Designing a minibinder against a sigma-70 factor

The target is DNA-directed RNA polymerase sigma-70 factor.

Target sequence: MQQELKDLLPALRRFAYSLTGSMADADDLLQNTVERILTRDMPSDVDLTKWAFRICRNVWIDECRARKVRRDATENPELSDGQVTDGEHQTTKEIEWSRVDAAMSRLPEDQRQIISLVAIQGMPYKMVAEILEVPKGTVMSRLARARAALSEALSPATLRSES

Starting binder: SAEELIRRIIELIEELRRMIRRLRRRIRRGEPDLDEEFFRLDRYTNQLFILLYIILPPEAFDPELAEQAGQVRYAVDQIQEQLDRRR

All structures here are computed, and every verdict on binding comes from a prediction about the interface, not a measurement.

Step 1. What happens with R to E at position 8 (binder helix 1) and L to R at position 51 (helix 2)? Prediction: Computed binding goes up. Position 8 gives up its salt bridge with target E96, while R51 rests against target W97, where leucine had no steady contact. Arginine's longer reach may help, though neither mutation is tested alone. Both carry forward.

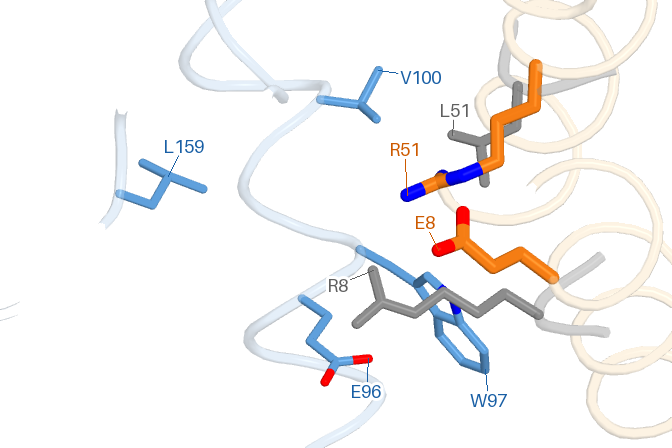
R to E at position 8 and L to R at position 51 near target E96 and W97, with old side chains gray, new ones orange and target residues blue. These views use one predicted model apiece and draw its polar contacts as dashes; the text counts only contacts that most of the models share.

Step 2. How do N to H at position 46 and F to H at position 49, both in helix 2, fare? Prediction: The design is a far poorer predicted binder. H46 keeps asparagine's contact with target I120 and adds target Y17, which binder R43 loses. Either ring at 49 only grazes target A119 and I120. These small shifts do not explain the drop, and neither mutation stays.

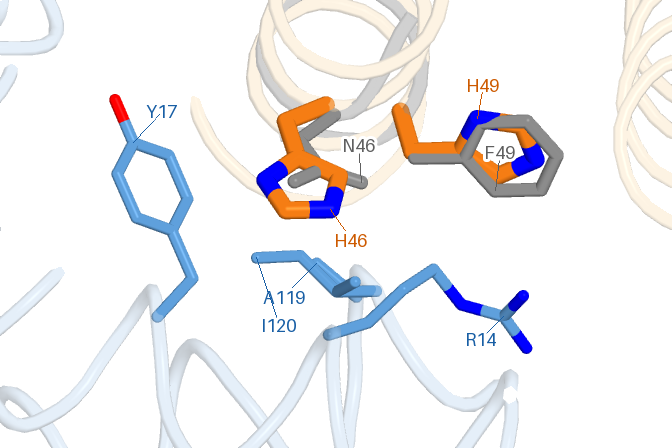
Histidines introduced at positions 46 and 49, with target Y17, A119 and I120.

Step 3. What follows from D to Y at position 42 and Q to I at position 47 (helix 2), plus A to G at position 66 (helix 3)? Prediction: The set is computed to be favorable. Aspartate only brushed target R14, whereas Y42 hydrogen-bonds to its backbone and lies against target R14, Y17 and M23. I47 forgoes glutamine's hydrogen bonds but packs against target W97, V100 and D101. Position 66 has no steady contact either way. Added nonpolar packing plausibly helps, and all three carry forward.

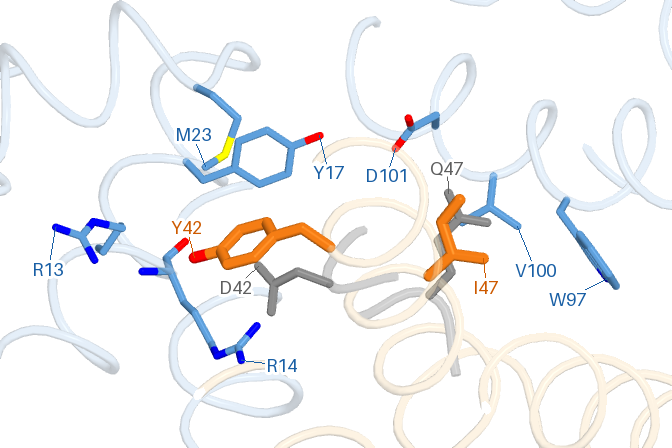
D to Y at position 42 and Q to I at position 47, with target R14, Y17, W97 and V100.

Step 4. What does F to H at position 49 do alone? Prediction: Computed binding stays about level. Phenylalanine now packs against target I120, while the more polar histidine only skims target A119 and I120, so that packing seems to contribute little. F49 stays.

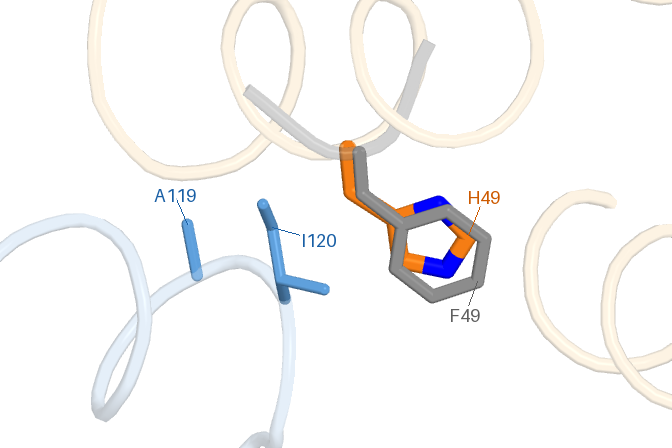
F to H at position 49 beside target A119 and I120.

Step 5. What about L to V at position 12 (helix 1), with Y to H at position 53 and I to H at position 54 (helix 2)? Prediction: Together they are predicted to impair binding. V12 keeps target W97 and adds K93, H53 gains a hydrogen bond to the target A119 backbone, and H54 adds target L143 to isoleucine's contacts. However, binder I50 loses target V100. A polar ring may also suit the nonpolar patch around target I115 poorly. All three are dropped.

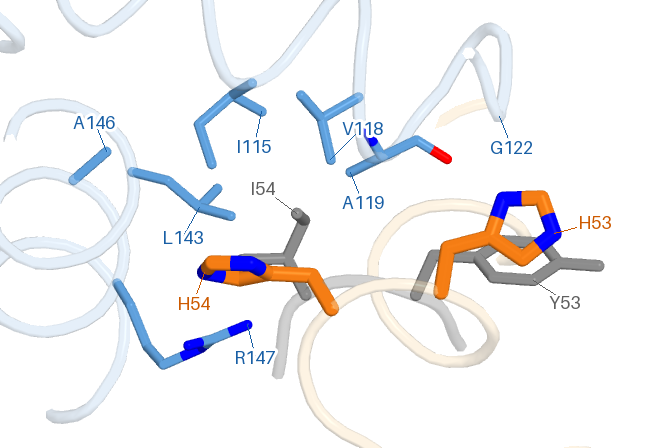
Histidines introduced at positions 53 and 54, with target I115, A119, L143 and R147.

Step 6. Does E to K at position 15, in helix 1, matter? Prediction: Computed binding hardly moves. Lysine keeps the packing against target W97 and adds a salt bridge with target E94. Water may compete with such a charge pair, leaving little net gain. E15 stays.

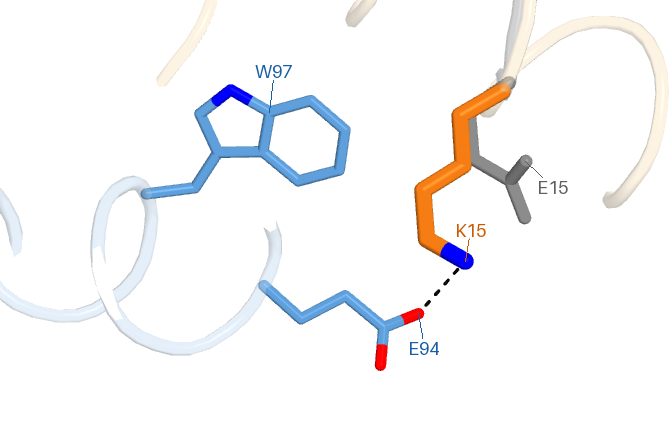
E to K at position 15 near target E94 and W97.

Step 7. How does Y to R at position 42 compare with the best design so far? Prediction: It is an equally good predicted binder, or nearly so. Arginine retains target Y17 but loses tyrosine's contacts with target R14 and M23, while binder F38 picks up M23. A long side chain against Y17 may suffice. Y42 stays.

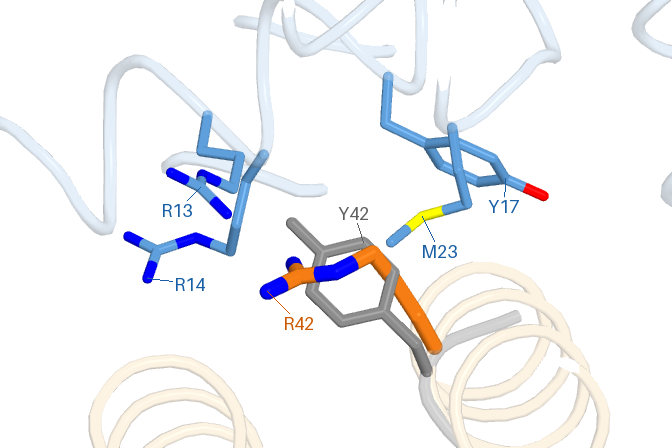
Y to R at position 42, with target R14, Y17 and M23.

Step 8. What does N to H at position 46 do alone? Prediction: It is predicted to improve binding. Like asparagine, histidine touches target Y17 and I120, but it also packs against and hydrogen-bonds to target S18. A polar ring seems to suit this mixed surface. In step 2 it came with H49, lacked the step 3 mutations and showed no S18 bond, so context probably matters. H46 carries forward.

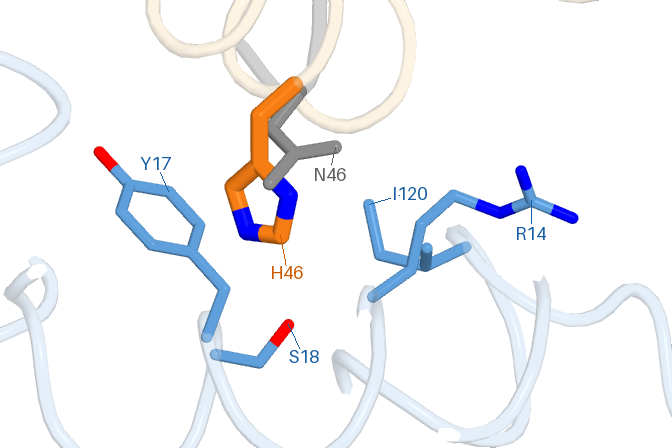
N to H at position 46 among target Y17, S18 and I120.

Step 9. What comes of R to A at position 73 (helix 3) and D to N at position 84, near the binder's end? Prediction: Computed binding goes down. Despite their like charges, R73 lay against target R14, and it also touched target I120 and hydrogen-bonded to its backbone. Alanine holds none of these contacts. Position 84 only grazes target R13 either way, making the shortened side chain the likelier cause. Both are discarded.

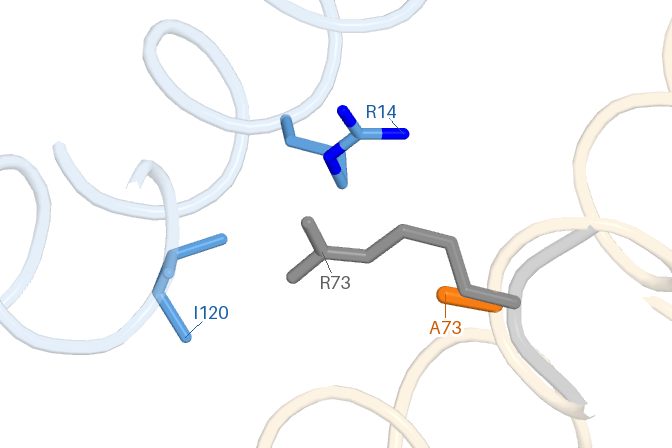
R to A at position 73, with target R14 and I120.

Step 10. What is the effect of R to G at position 40 and R to I at position 43, both in helix 2? Prediction: The pair is computed to be highly unfavorable. R40 formed a salt bridge with target E94, and R43 formed one with target D101 and a hydrogen bond with target S98. The mutant cannot be placed on the target with confidence, so its contacts are unknown. Lost charge pairing may be responsible, and glycine can also weaken a helix. Both arginines stay.

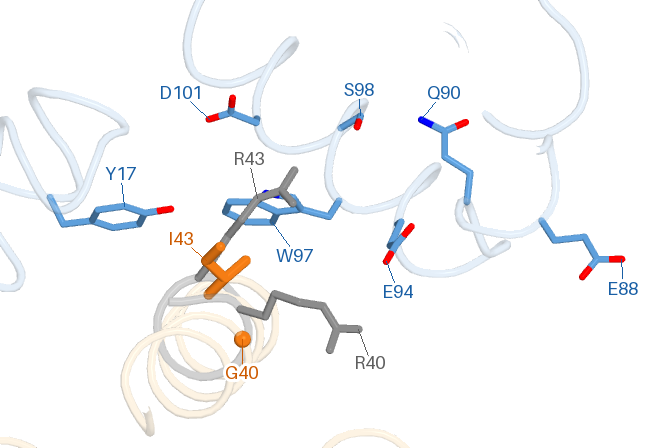
R to G at position 40 and R to I at position 43, with target E94, S98 and D101.

Step 11. And F to L at position 49? Prediction: The result is a poorer predicted binder. Leucine packs against target I120, which phenylalanine only grazes in the best design so far. Yet binder H46 loses its bond to target S18, and binder R73 its packing against I120. The branched side chain may disturb its neighbors, so F49 stays.

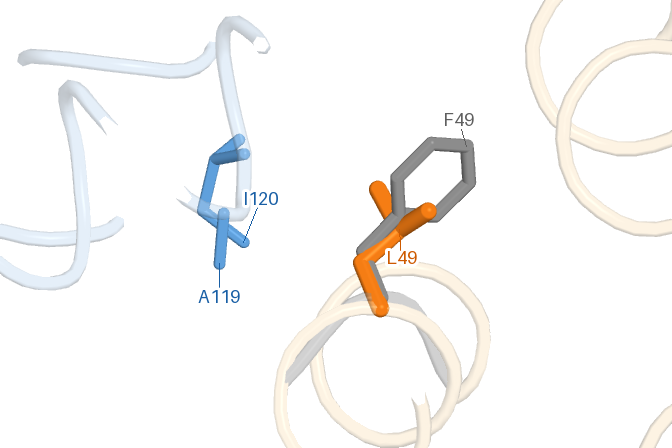
F to L at position 49 beside target A119 and I120.

Step 12. How does the binder take R to H at position 51, I to L at position 54 and R to W at position 73? Prediction: Computed binding falls. H51 loses arginine's hydrogen bond to the target E96 backbone and only brushes target V100. L54 trades target A119 for L143 and L150, and W73 keeps target R14 but loses I120. Binder H46 also lets go of target S18. The cost cannot be assigned to one mutation, and none is kept.

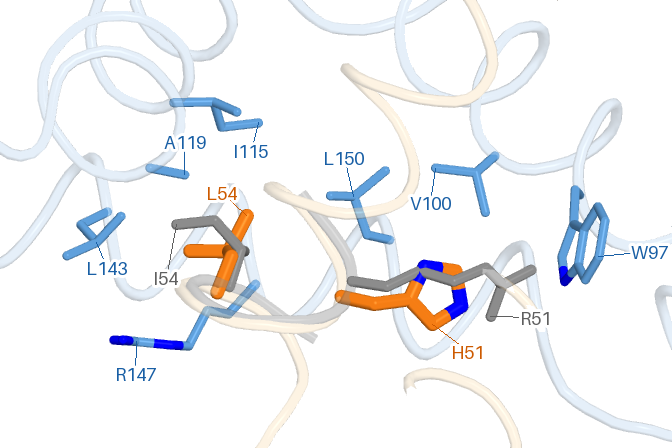
R to H at position 51 and I to L at position 54, with target V100, I115, L143 and L150.

Step 13. What do Y to R at position 44 (helix 2) and D to R at position 77 (helix 3) bring? Prediction: They are predicted to impair binding severely. R44 keeps target W97 but loses tyrosine's packing against target E94. At 77, a salt bridge with target R14 becomes a meeting of positive charges, despite a new hydrogen bond to the target Q121 backbone. The binder shifts on the target, perhaps through repulsion. Both are dropped.

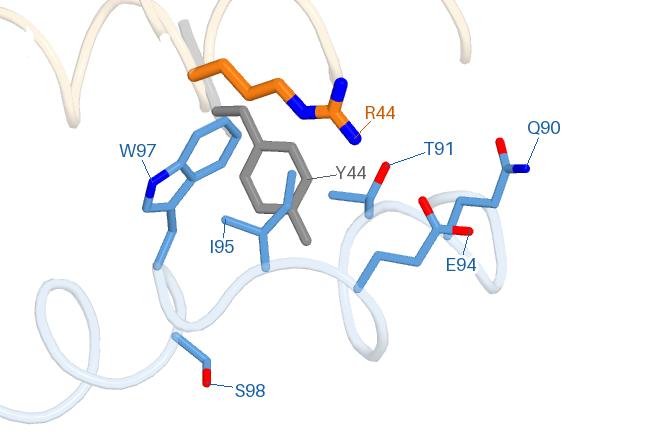
Y to R at position 44, with target E94 and W97.

Step 14. What if Y to R at position 44 comes with R to F at position 73? Prediction: This pairing is computed to be unfavorable. R44 still touches target W97 and now forms a salt bridge with target E94. F73 packs against target R14 and I120 but cannot make arginine's hydrogen bond. Bonds from binder R43 to target S98 and binder H46 to target S18 also vanish, which may outweigh the new bridge. Neither mutation stays.

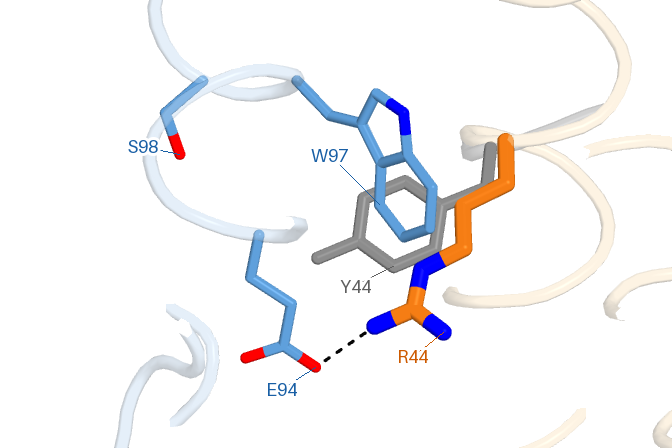
Y to R at position 44 near target E94, W97 and S98.

Step 15. Does V to I at position 72, in helix 3, make a difference? Prediction: Computed binding is essentially unchanged. Neither side chain has a steady target contact, which probably explains why. V72 stays.

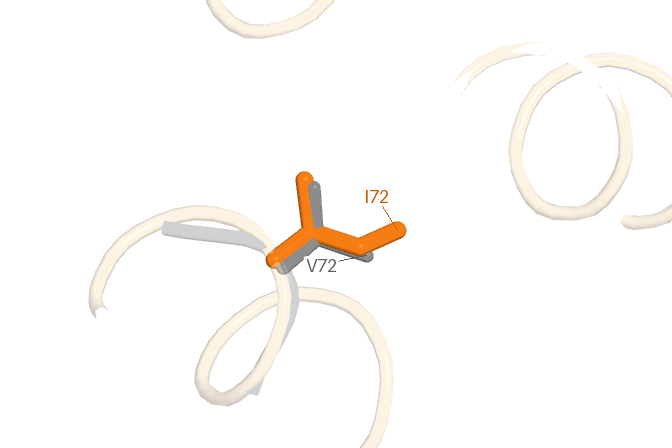
V to I at position 72, with no target residue near enough to draw.

Step 16. Where do R to E at position 7 (helix 1), E to K at position 15 and Y to L at position 44 lead? Prediction: The set is computed to be about neutral. Position 7 has no steady contact either way, and K15 keeps target W97 while removing a like-charge encounter with target E94. L44 packs against both, as tyrosine does, suggesting that a ring is optional. None carries forward.

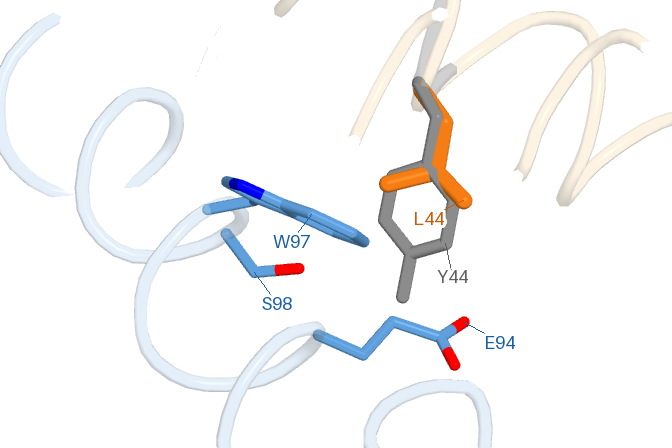
Y to L at position 44 against target E94 and W97.

Step 17. What results from Y to R at position 53? Prediction: Computed binding holds steady. Both residues pack against target A119, and a backbone hydrogen bond with target R147 gives way to a bond with the A119 backbone. The exchange appears roughly even, and Y53 stays.

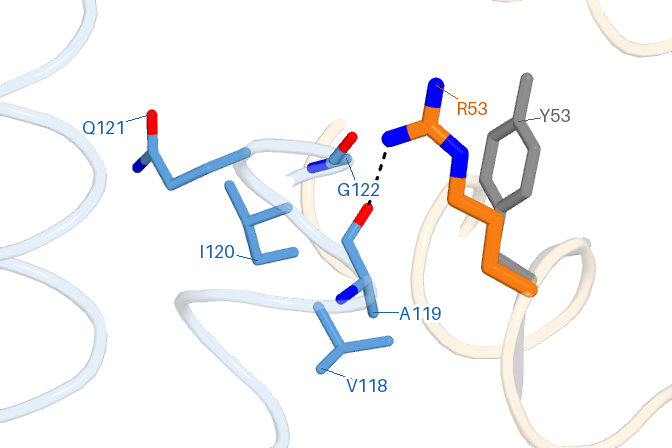
Y to R at position 53 beside target A119.

Step 18. What about E to A at position 36 (helix 2), R to L at position 51 and R to Q at position 73? Prediction: The design is a similar predicted binder. A36 removes a negative charge near target E88. L51 loses the bond to target E96 and only skims target W97 and V100, while Q73 keeps target R14 but loses I120. Reduced repulsion may offset the lost contacts. None is kept.

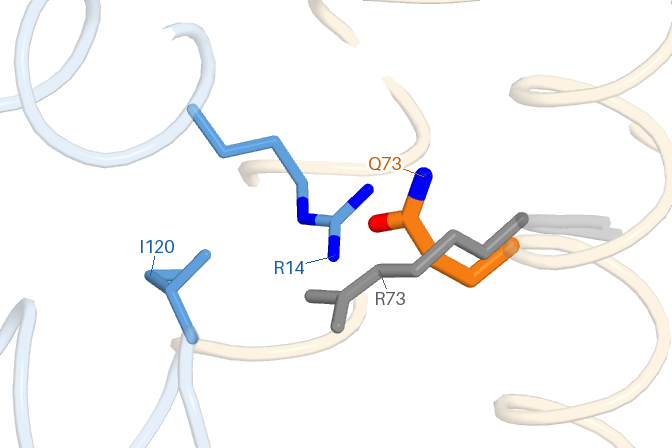
R to Q at position 73, with target R14 and I120.

The best design overall comes from step 8 and carries E8, Y42, H46, I47, R51 and G66. It is a far better predicted binder than the start, with a confidently modeled interface.

Final binder: SAEELIREIIELIEELRRMIRRLRRRIRRGEPDLDEEFFRLYRYTHILFIRLYIILPPEAFDPELGEQAGQVRYAVDQIQEQLDRRR

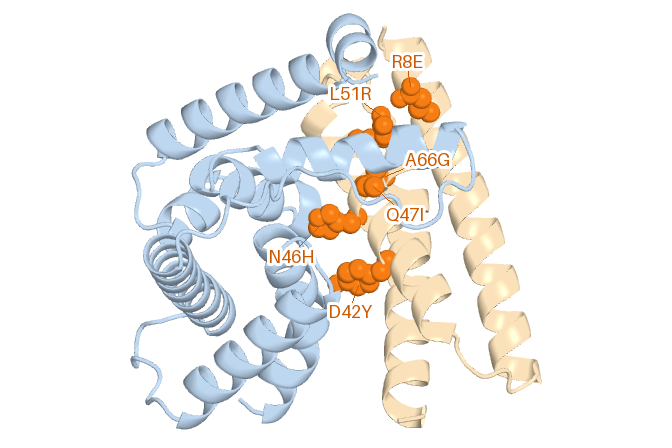
The final complex, with the target pale blue, the binder pale orange and side chains that differ from the start as orange spheres.

The predictions favor an interface carried by binder helix 2. Nonpolar side chains at 47, 50, 54 and 55 cover target W97, V100, M104, I115, A119, L150 and L154. Position 42 suits tyrosine or arginine against target Y17, and 44 suits tyrosine or leucine against target W97. Histidine is favored at 46 when it can bond to target S18, with phenylalanine kept at 49.

Around this core, they favor R40 and R43 opposite target E94 and D101, and D77 opposite target R14. Arginine serves at 51 and 73, though a set placing leucine and glutamine there is tolerated. They disfavor leucine at 49 and, above all, removing both R40 and R43. Also best avoided are histidine at 54, arginine at 44 or 77, and alanine or aromatic rings at 73, though each of these is tested only alongside other mutations.